The starting design was a nanobody set against an N-acetyltransferase from Spiribacter halobius. All structures here are models, and each outcome is a prediction drawn from the modelled interface, with nothing measured.

Target sequence: MNAAPSRNGPAPPAIIRRLWWSERGMIADHLLRLSPHDRYQRFGGHVSDATVTAHALRGDAFRRHFLGAFVDGALRGVAECALLDGLPPREAELAFSVERSSQGRGIGTELFRRMLVFARNRGVARVFILTLAGNRRMRHIAAKFHLAMEAQEGELEGRLQLVAPDYLSVLSEAMGEGGAWVQASVGSVRRVWPPSAHGERRD

Starting nanobody: EVKLVESGGGLVQPGGSLRLSCAASGSVFRIYTMGWYRQTPGKQRDLVADIRSSGSTNYGDSVKGRFTISRDNTKNTVYLQMNSLKPEDTAVYYCYGQRPVRGDYWGQGTQVTVSS

This is the structural model for those sequences.
């Protein structure tokens, strides 16, 4: 890992990839590093370290899915998608957090965009985001993606209808994951290697 | 802040009935799994019943056939109808809600005592 990024270029891009069930410890650590304010925004209230840890480690690999954003090899942002029980159409609840040191760089927006592709490809027809009214970053993301916003007992609910998956949406997700793996595997070498164009294997 | 407030506990004779209520505030109730656990002194909490957003229910073996869980999404309320009560049903009953991305939350509990 380089001690300092190049001054002549932008900050190193965040590498966004799926986080797997075995990586829940990193998710817990990320959530525990959130400032008290950001934790409150993420969970919609005060929660203890024990509650945060239990949430991150809770099993349910079939309904809970995570994307992680890595900056300089460290997890700095997480998107969570929880597939909801119920009759069709399939719904999911989304939540996001980005550590303070990595905010203001578009990471939350990209996590959201990638998570929408992920959810669409699993047949999710509607997504929900619950946010506190004072969460300016989440309100900004909701506006950018045109979520329908509605007040719900002291919170704002953002809703978005998703279109059915198609071949291009599946390919887009595979290419994104393939690129993340290439970046991770060549992290100690100069980053002139283009991302992999084929990534439909290993999902 | 999200709160769960239980009511309806009390003293009842064996064979009797009680109806517990749990009112939820602050969150979108309709998409959460809601339910009841109970705890006797010195023991861990046991699942009594839960009800998913779909309406699907799950019951602990010792209460199946005697207890019925239901929900009213317009009132953000979950109910537990307890029939044919036995002394071994004596416990503190806790309402809980499973929020998919925000972590589970619990009420303060209500005492149910079944005694002659």
């Amino acid at each position: 890992m380089n001690a300092a990024p190049s001054r002549n270029g932008p900050a190193p891009p965040a590498i966004i990839r799926r986080l797997w069930w075995s990586e829940r410890g990193m998710i817990a650590d990320h959530l525990l590093r959130l400032s008290p304010h950001d934790r409150y925004q993420r969970f919609g209230g005060h929660v203890s370290d024990a509650t945060v840890t239990a949430h991150a480690l809770r099993g349910d690999a079939f309904r809970r899915h995570f994307l992680g954003a890595f900056v300089d090899g460290a997890l700095r942002g997480v998107a969570e998608c929880a597939l909801l029980d119920g009759l069709p159409p399939r719904e999911a609840e989304l939540a996001f957090s980005v550590e303070r040191s990595s905010q203001g760089r578009g990471i939350g927006t990209e996590l959201f965009r990638r998570m929408l592709v992920f959810a669409r490809n699993r047949g999710v027809a509607r997504v929900f985001i619950l946010t506190l009214a004072g969460n300016r970053r989440m309100r900004h993301i909701a506006a950018k993606f045109h979520l329908a916003m509605e007040a719900q007992e002291g919170e704002l609910e953002g809703r978005l209808q998703l279109v059915a998956p198609d071949y291009l949406s599946v390919l887009s997700e595979a290419m994104g994951e393939g690129g993340a793996w290439v970046q991770a595997s060549v992290g100690s070498v100069r980053r002139v290697w283009p991302p992999s164009a084929h990534g439909e294997r290993r999902d | 802040e999200v709160k769960l407030v239980e009511s309806g506990g009390g003293l009842v004779q064996p064979g009797g009935s009680l109806r517990l209520s749990c009112a939820a505030s602050g969150s979108v109730f309709r998409i959460y799994t809601m339910g009841w656990y109970r705890q006797t002194p010195g023991k861990q909490r046991d699942l009594v019943a839960d009800i998913r957003s779909s309406g699907s229910t799950n019951y602990g073996d010792s209460v199946k056939g005697r207890f019925t869980i239901s929900r009213d999404n317009t009132k953000n309320t979950v109910y537990l109808q307890m029939n044919s009560l036995k002394p071994e049903d004596t416990a503190v009953y806790y309402c809980y809600g499973q929020r998919p991305v925000r972590g589970d939350y619990w009420g303060q509990g209500t005492q149910v005592t079944v005694s002659s």

Residues are numbered sequentially along each chain, with no antibody numbering scheme. The binder's CDR3 lay across a site built from helices, strands and loops. Its P100 and V101 made backbone hydrogen bonds to the target's R58, R42 and H55, while R102 rested on the target's F43 and L130 and formed a salt bridge with E155. In CDR1, V28 and I31 touched the target's L130 and L84, and R30 paired with its E157. CDR2 reached the target's D85.

## Trial 1: R99S + V101A

R99S + V101A, both in CDR3, was predicted to stabilize the complex and became the running best. R99 had only grazed the target, whereas S99 hydrogen-bonded to the target's E93 and, through its backbone, to R58. A101 gave up valine's contact with the target's A95 but added a backbone bond to E93. Smaller side chains may have let the loop settle, though neither edit can be credited alone.

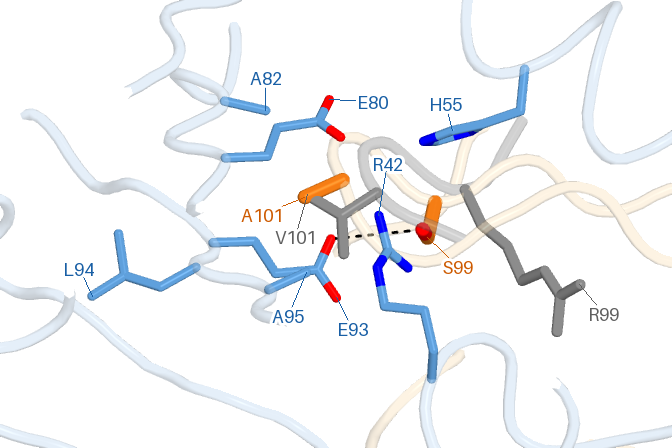
R99S + V101A near the target's R42, H55, E80 and E93, with old side chains in gray, new ones in orange and target residues in blue. These views use one predicted model apiece and draw its polar contacts as dashes; the text counts only contacts that most of the models share.

## Trial 2: S27T + P100L

With S27T + P100L, in CDR1 and CDR3, predicted affinity was lower, and the pair was dropped. T27 gained hydrogen bonds to the target's Q152 and E155. L100 lost proline's backbone bond to the target's R58 and its packing on L84 and E93, touching R63 and A82 instead. The CDR3 losses may have outweighed the CDR1 gains, but the edits were not separated.

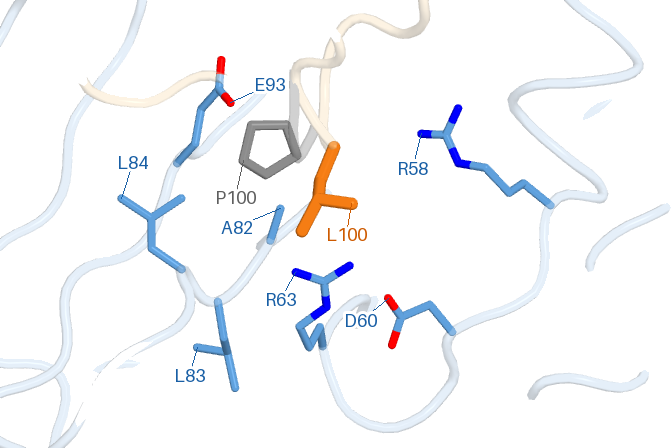
P100L beside the target's R58, R63, A82, L84 and E93.

## Trial 3: S53Q

S53Q in CDR2 was predicted to be tolerated, leaving the running best unchanged. Serine had scarcely reached the target's D85, while the longer glutamine bonded to that residue's backbone and lay against L84. These added loop contacts apparently counted for little.

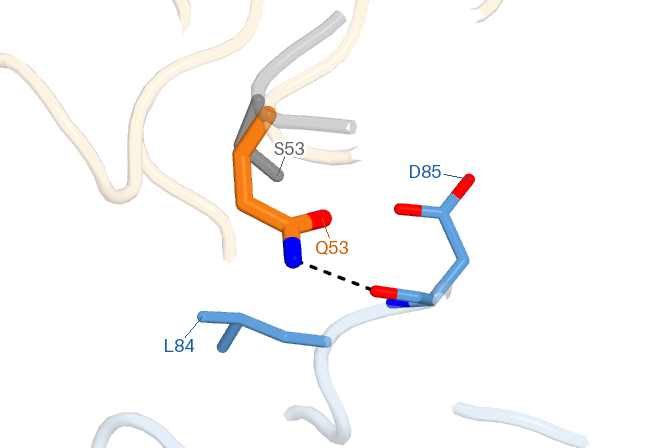
S53Q with the target's L84 and D85.

## Trial 4: A101T

A101T in CDR3 left predicted affinity about level and was not kept. Threonine preserved alanine's backbone bonds, reached the target's A95 and offered its hydroxyl to E93. The binder's S99 lost its own bond to E93, so the gain may have been largely an exchange.

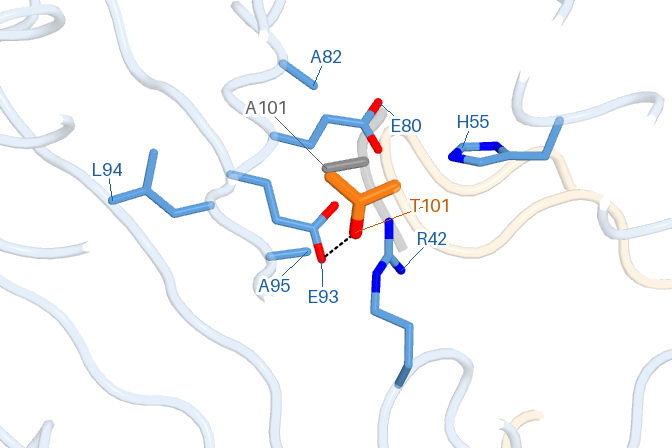
A101T among the target's R42, H55, E80, E93 and A95.

## Trial 5: D104E

The CDR3 edit D104E was predicted to be neutral and was set aside. Aspartate had formed a salt bridge with the target's R58, and the longer glutamate merely brushed T51. That bridge seemed to contribute little.

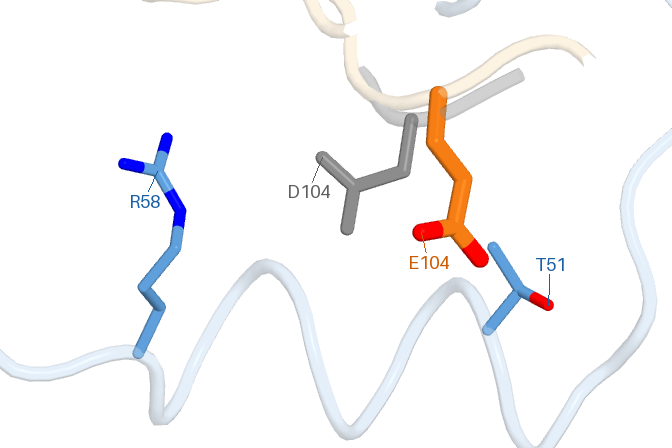
D104E near the target's T51 and R58.

## Trial 6: G103N

G103N, also in CDR3, was predicted to destabilize the complex and was discarded. Glycine had lightly touched the target's F43 and H55. Asparagine packed against F43, but the binder's S99 lost its bond to R58, and P100 its contacts with A82 and E93. Making room for a side chain probably shifted the loop.

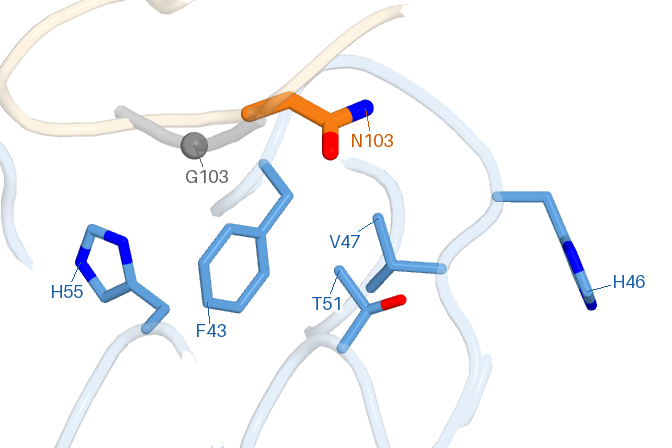
G103N next to the target's F43 and H55.

## Trial 7: R102S

Predicted affinity was lower with R102S in CDR3, so arginine stayed. Its long side chain had covered the target's F43 and L130 while its charged tip paired with E155. Serine made only a hydrogen bond to the target's E93 and was presumably too short to do either job.

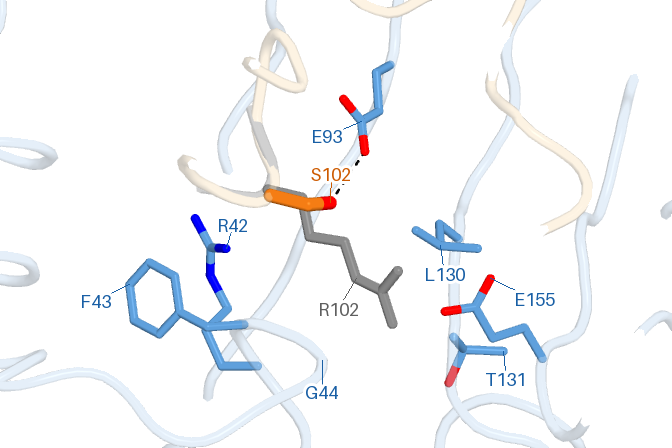
R102S with the target's F43, E93, L130 and E155.

## Trial 8: P100S

P100S in CDR3 was predicted to be damaging and was not retained. Serine kept the backbone bond to the target's R58 and added one to E93, but proline's packing on A82, L84 and E93 disappeared. The extra bond apparently could not replace the ring's nonpolar surface and rigidity.

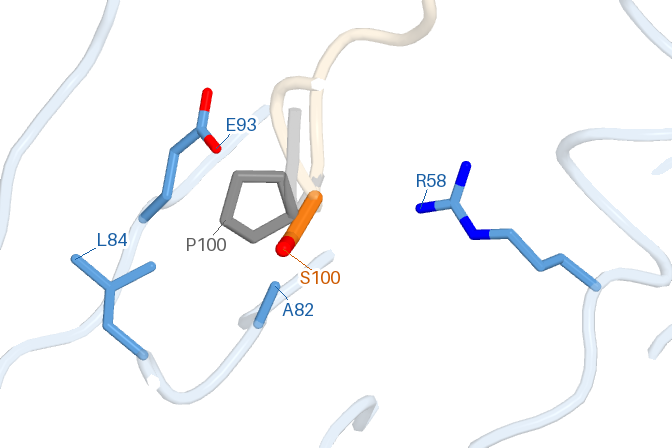
P100S facing the target's R58, A82, L84 and E93.

## Trial 9: A101F

A101F in CDR3 was predicted to destabilize the complex severely and was rejected. Phenylalanine touched more of the target, including A82, L94 and A95, yet lost alanine's backbone bonds to R42, H55 and E93. The binder's S99 also lost its hydrogen bonds. The bulky ring probably propped the backbone away from its partners.

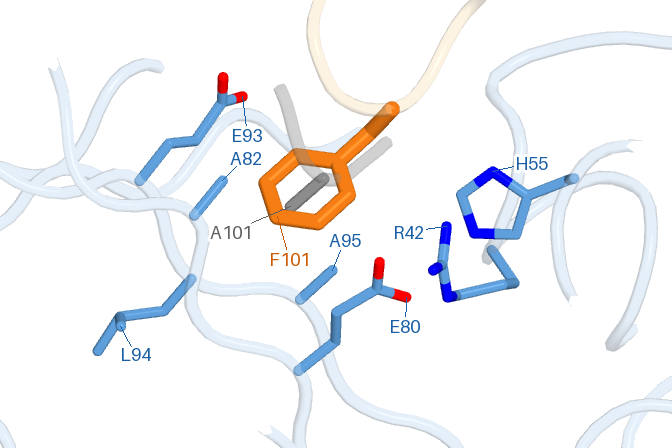
A101F amid the target's R42, H55, A82, E93, L94 and A95.

## Trial 10: P100A

For P100A in CDR3, predicted affinity was lower, and proline remained. Like serine, alanine bonded through its backbone to the target's R58 and E93 but lacked the packing on A82 and L84. A small nonpolar side chain was therefore not enough, which again pointed to the ring.

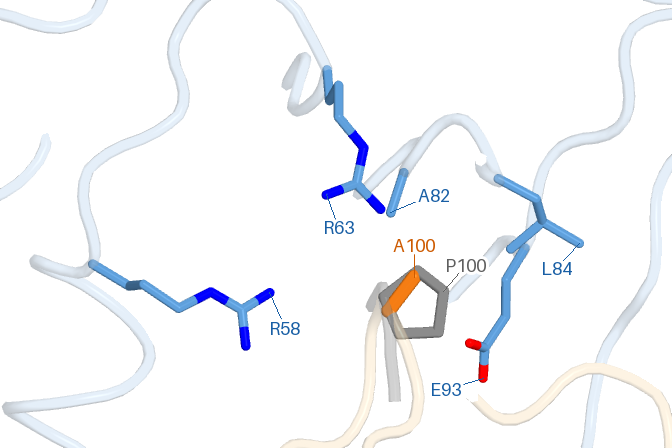
P100A by the target's R58, A82, L84 and E93.

## Trial 11: P100Y

P100Y, at the same CDR3 position, was predicted to be damaging and went no further. Tyrosine packed on the target's R63, A82 and L84 and hydrogen-bonded to D85. As with leucine, however, the backbone bond to R58 vanished. Extra bulk seemed to buy contacts at the cost of the loop's fit.

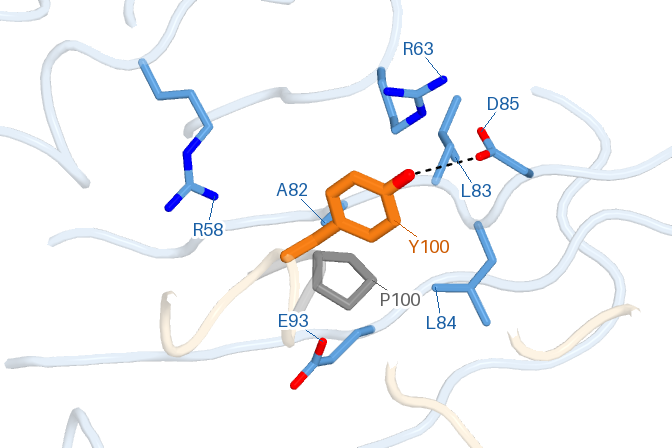
P100Y with the target's R58, R63, A82, L84 and D85.

## Trial 12: S54D

S54D in CDR2 made little predicted difference and was not carried forward. Both residues lay against the target's D85, with aspartate bringing a like charge close to it. The contacts do not show why this cost so little.

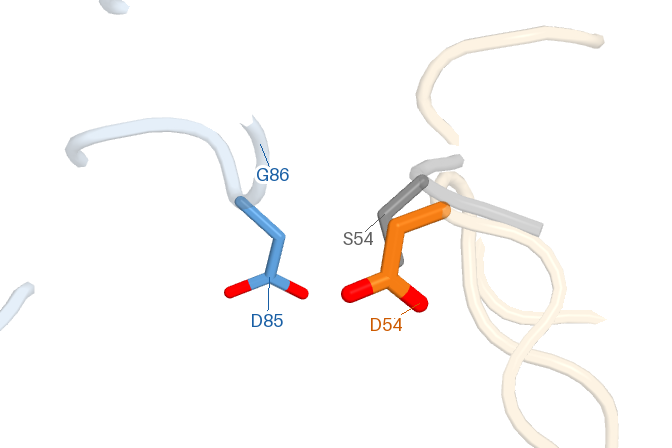
S54D beside the target's D85 and G86.

## Trial 13: Y105R

Y105R in CDR3 was predicted to be advantageous and joined the running best. Arginine kept tyrosine's hydrogen bond to the backbone of the target's F43, although it lost the packing there. Elsewhere, the binder's E1 bonded to the backbone of the target's H46, and the binder's R102 traded backbone bonds for a salt bridge with E93. The benefit may have come from these adjustments, or from added positive charge near an acidic site.

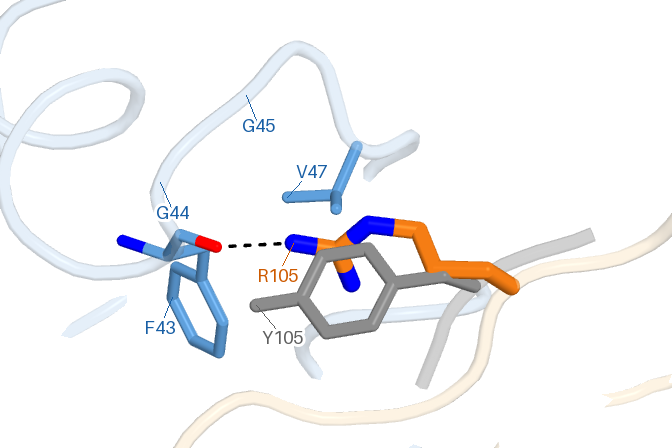
Y105R alongside the target's F43, G44, G45 and V47.

## Trial 14: S27N + I31V

The CDR1 pair S27N + I31V gave lower predicted affinity than the new running best and was dropped. N27 exchanged serine's hydrogen bond to the target's E155 for one to E157 and touched Q152. V31, like isoleucine, rested on the target's L84 and F128. The binder's E1, S54 and G103 lost hydrogen bonds, suggesting a wider shift that cannot be assigned to either edit.

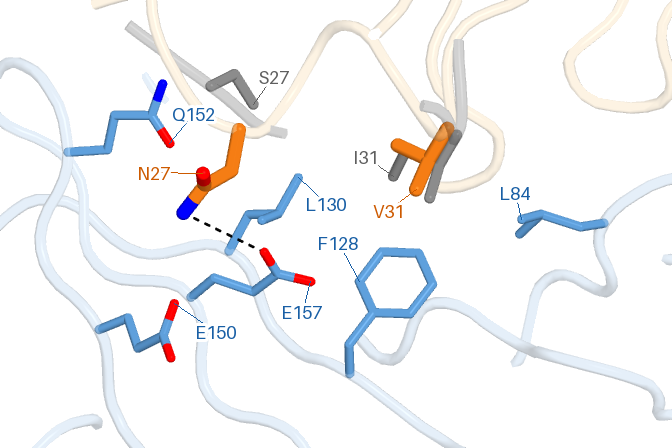
S27N + I31V near the target's L84, F128, Q152 and E157, with the old binder laid onto the new pose.

## Trial 15: R102K

R102K in CDR3 was predicted to destabilize the complex, and arginine was again retained. Lysine still touched the target's L130 and bonded to the backbones of R42 and L130. It lost the F43 packing and the salt bridges to E93 and E155, and its charge sat near the target's R42. Together with the serine result, this suggested that arginine's reach and broad guanidinium group mattered beyond charge alone.

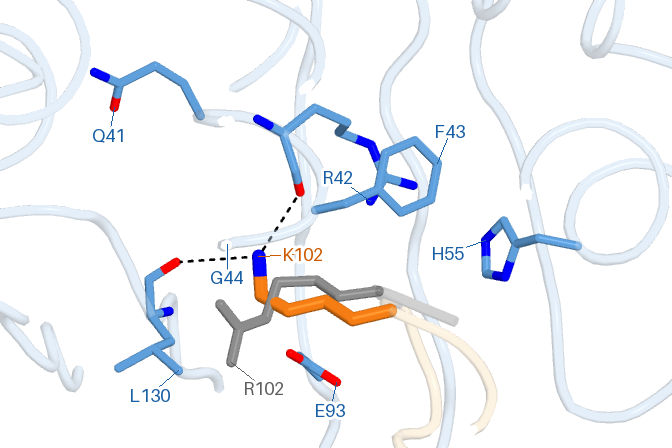
R102K among the target's R42, F43, E93 and L130.

## Trial 16: G103S

Predicted affinity was lower for G103S in CDR3, which was not adopted. In this running best, glycine's backbone bonded to the target's H55. Serine lost that bond and only skimmed F43, V47, T51 and H55. As with asparagine, a side chain seemed to disturb a loop shape that glycine allowed.

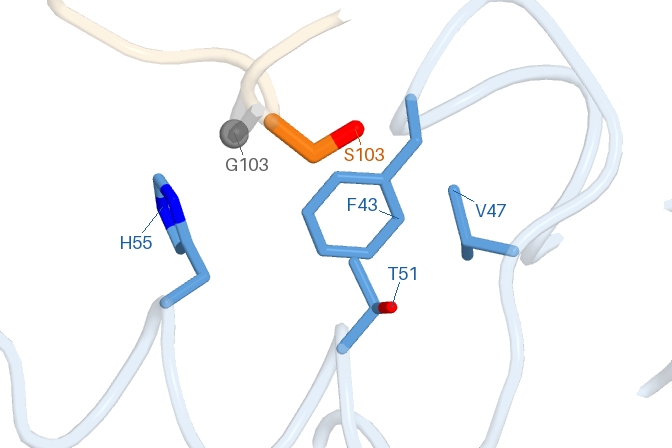
G103S near the target's F43, V47, T51 and H55.

## Trial 17: D104E

D104E, tried in CDR3 with R105 now present, was predicted to be tolerated and again was not kept. Aspartate had only faint contact with the target's T51 and R58 in this model, and glutamate with T51 alone, so little was at stake.

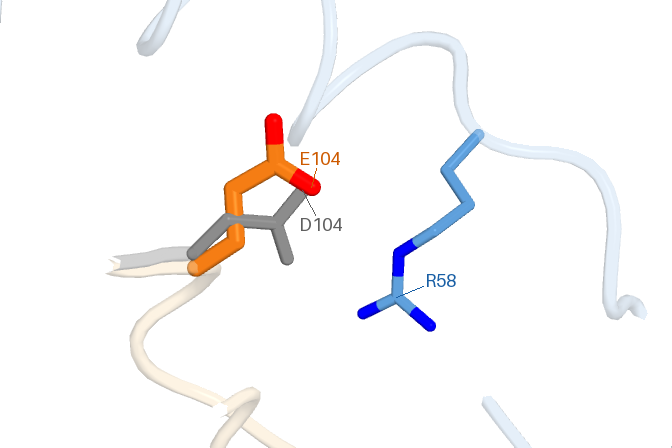
D104E with the target's R58.

## Trial 18: A101T

A101T, repeated in the CDR3 carrying R105, was predicted to stabilize the complex and became the running best. Threonine kept the backbone bonds to the target's R42 and H55, added packing on A95 and hydrogen-bonded to E93 through its side chain. The binder's S99 and R102 lost their polar contacts with E93. The local gains resembled those of trial 4, so the contacts do not readily explain the different outcome, but an edit's value apparently depended on the surrounding sequence.

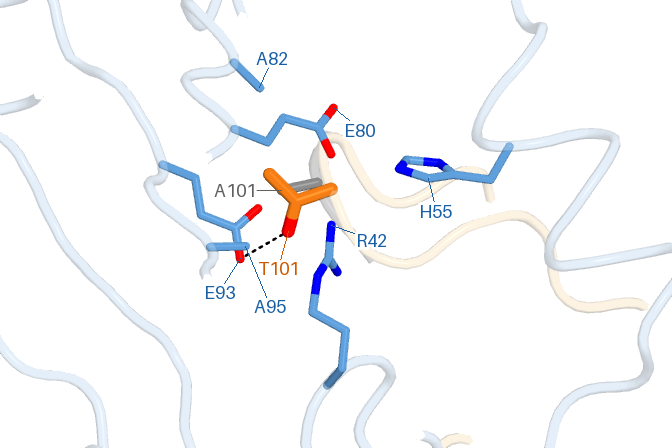
A101T with the target's R42, H55, E80, E93 and A95.

## The final design and what the target favors

The best design overall carried R99S + V101T + Y105R. Its predicted affinity was far higher than that of the starting design, and its interface was modelled with confidence.

Final nanobody: EVKLVESGGGLVQPGGSLRLSCAASGSVFRIYTMGWYRQTPGKQRDLVADIRSSGSTNYGDSVKGRFTISRDNTKNTVYLQMNSLKPEDTAVYYCYGQSPTRGDRWGQGTQVTVSS

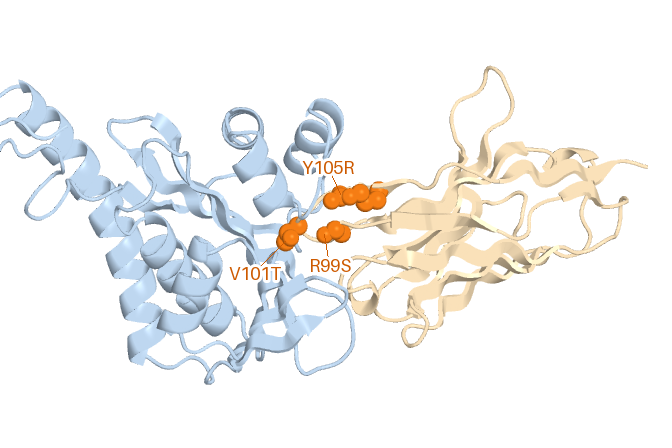
The whole final complex, with the target in pale blue, the binder in pale orange and the side chains that differ from the start as orange spheres.

The predictions favored a CDR3 whose backbone could reach the target's R42, H55 and R58, with binder positions 99 to 103 at the heart of the interface. They favored proline at 100 against the target's L84, a small residue at 101 (ultimately threonine, bonded to E93), arginine at 102 spanning F43, L130 and E155, and glycine at 103. Arginine was preferred to tyrosine at 105, while serine at 99 was supported only as part of a pair.

Around this core, the binder's V28 and I31 supplied nonpolar contacts and R30 paired with the target's E91 and E157. Binder positions 53, 54 and 104 were indifferent to the substitutions tried. The predictions argued against replacing P100 or R102, against adding a side chain at 103 and, most strongly, against aromatic bulk at 101, where extra packing came at the expense of backbone hydrogen bonds.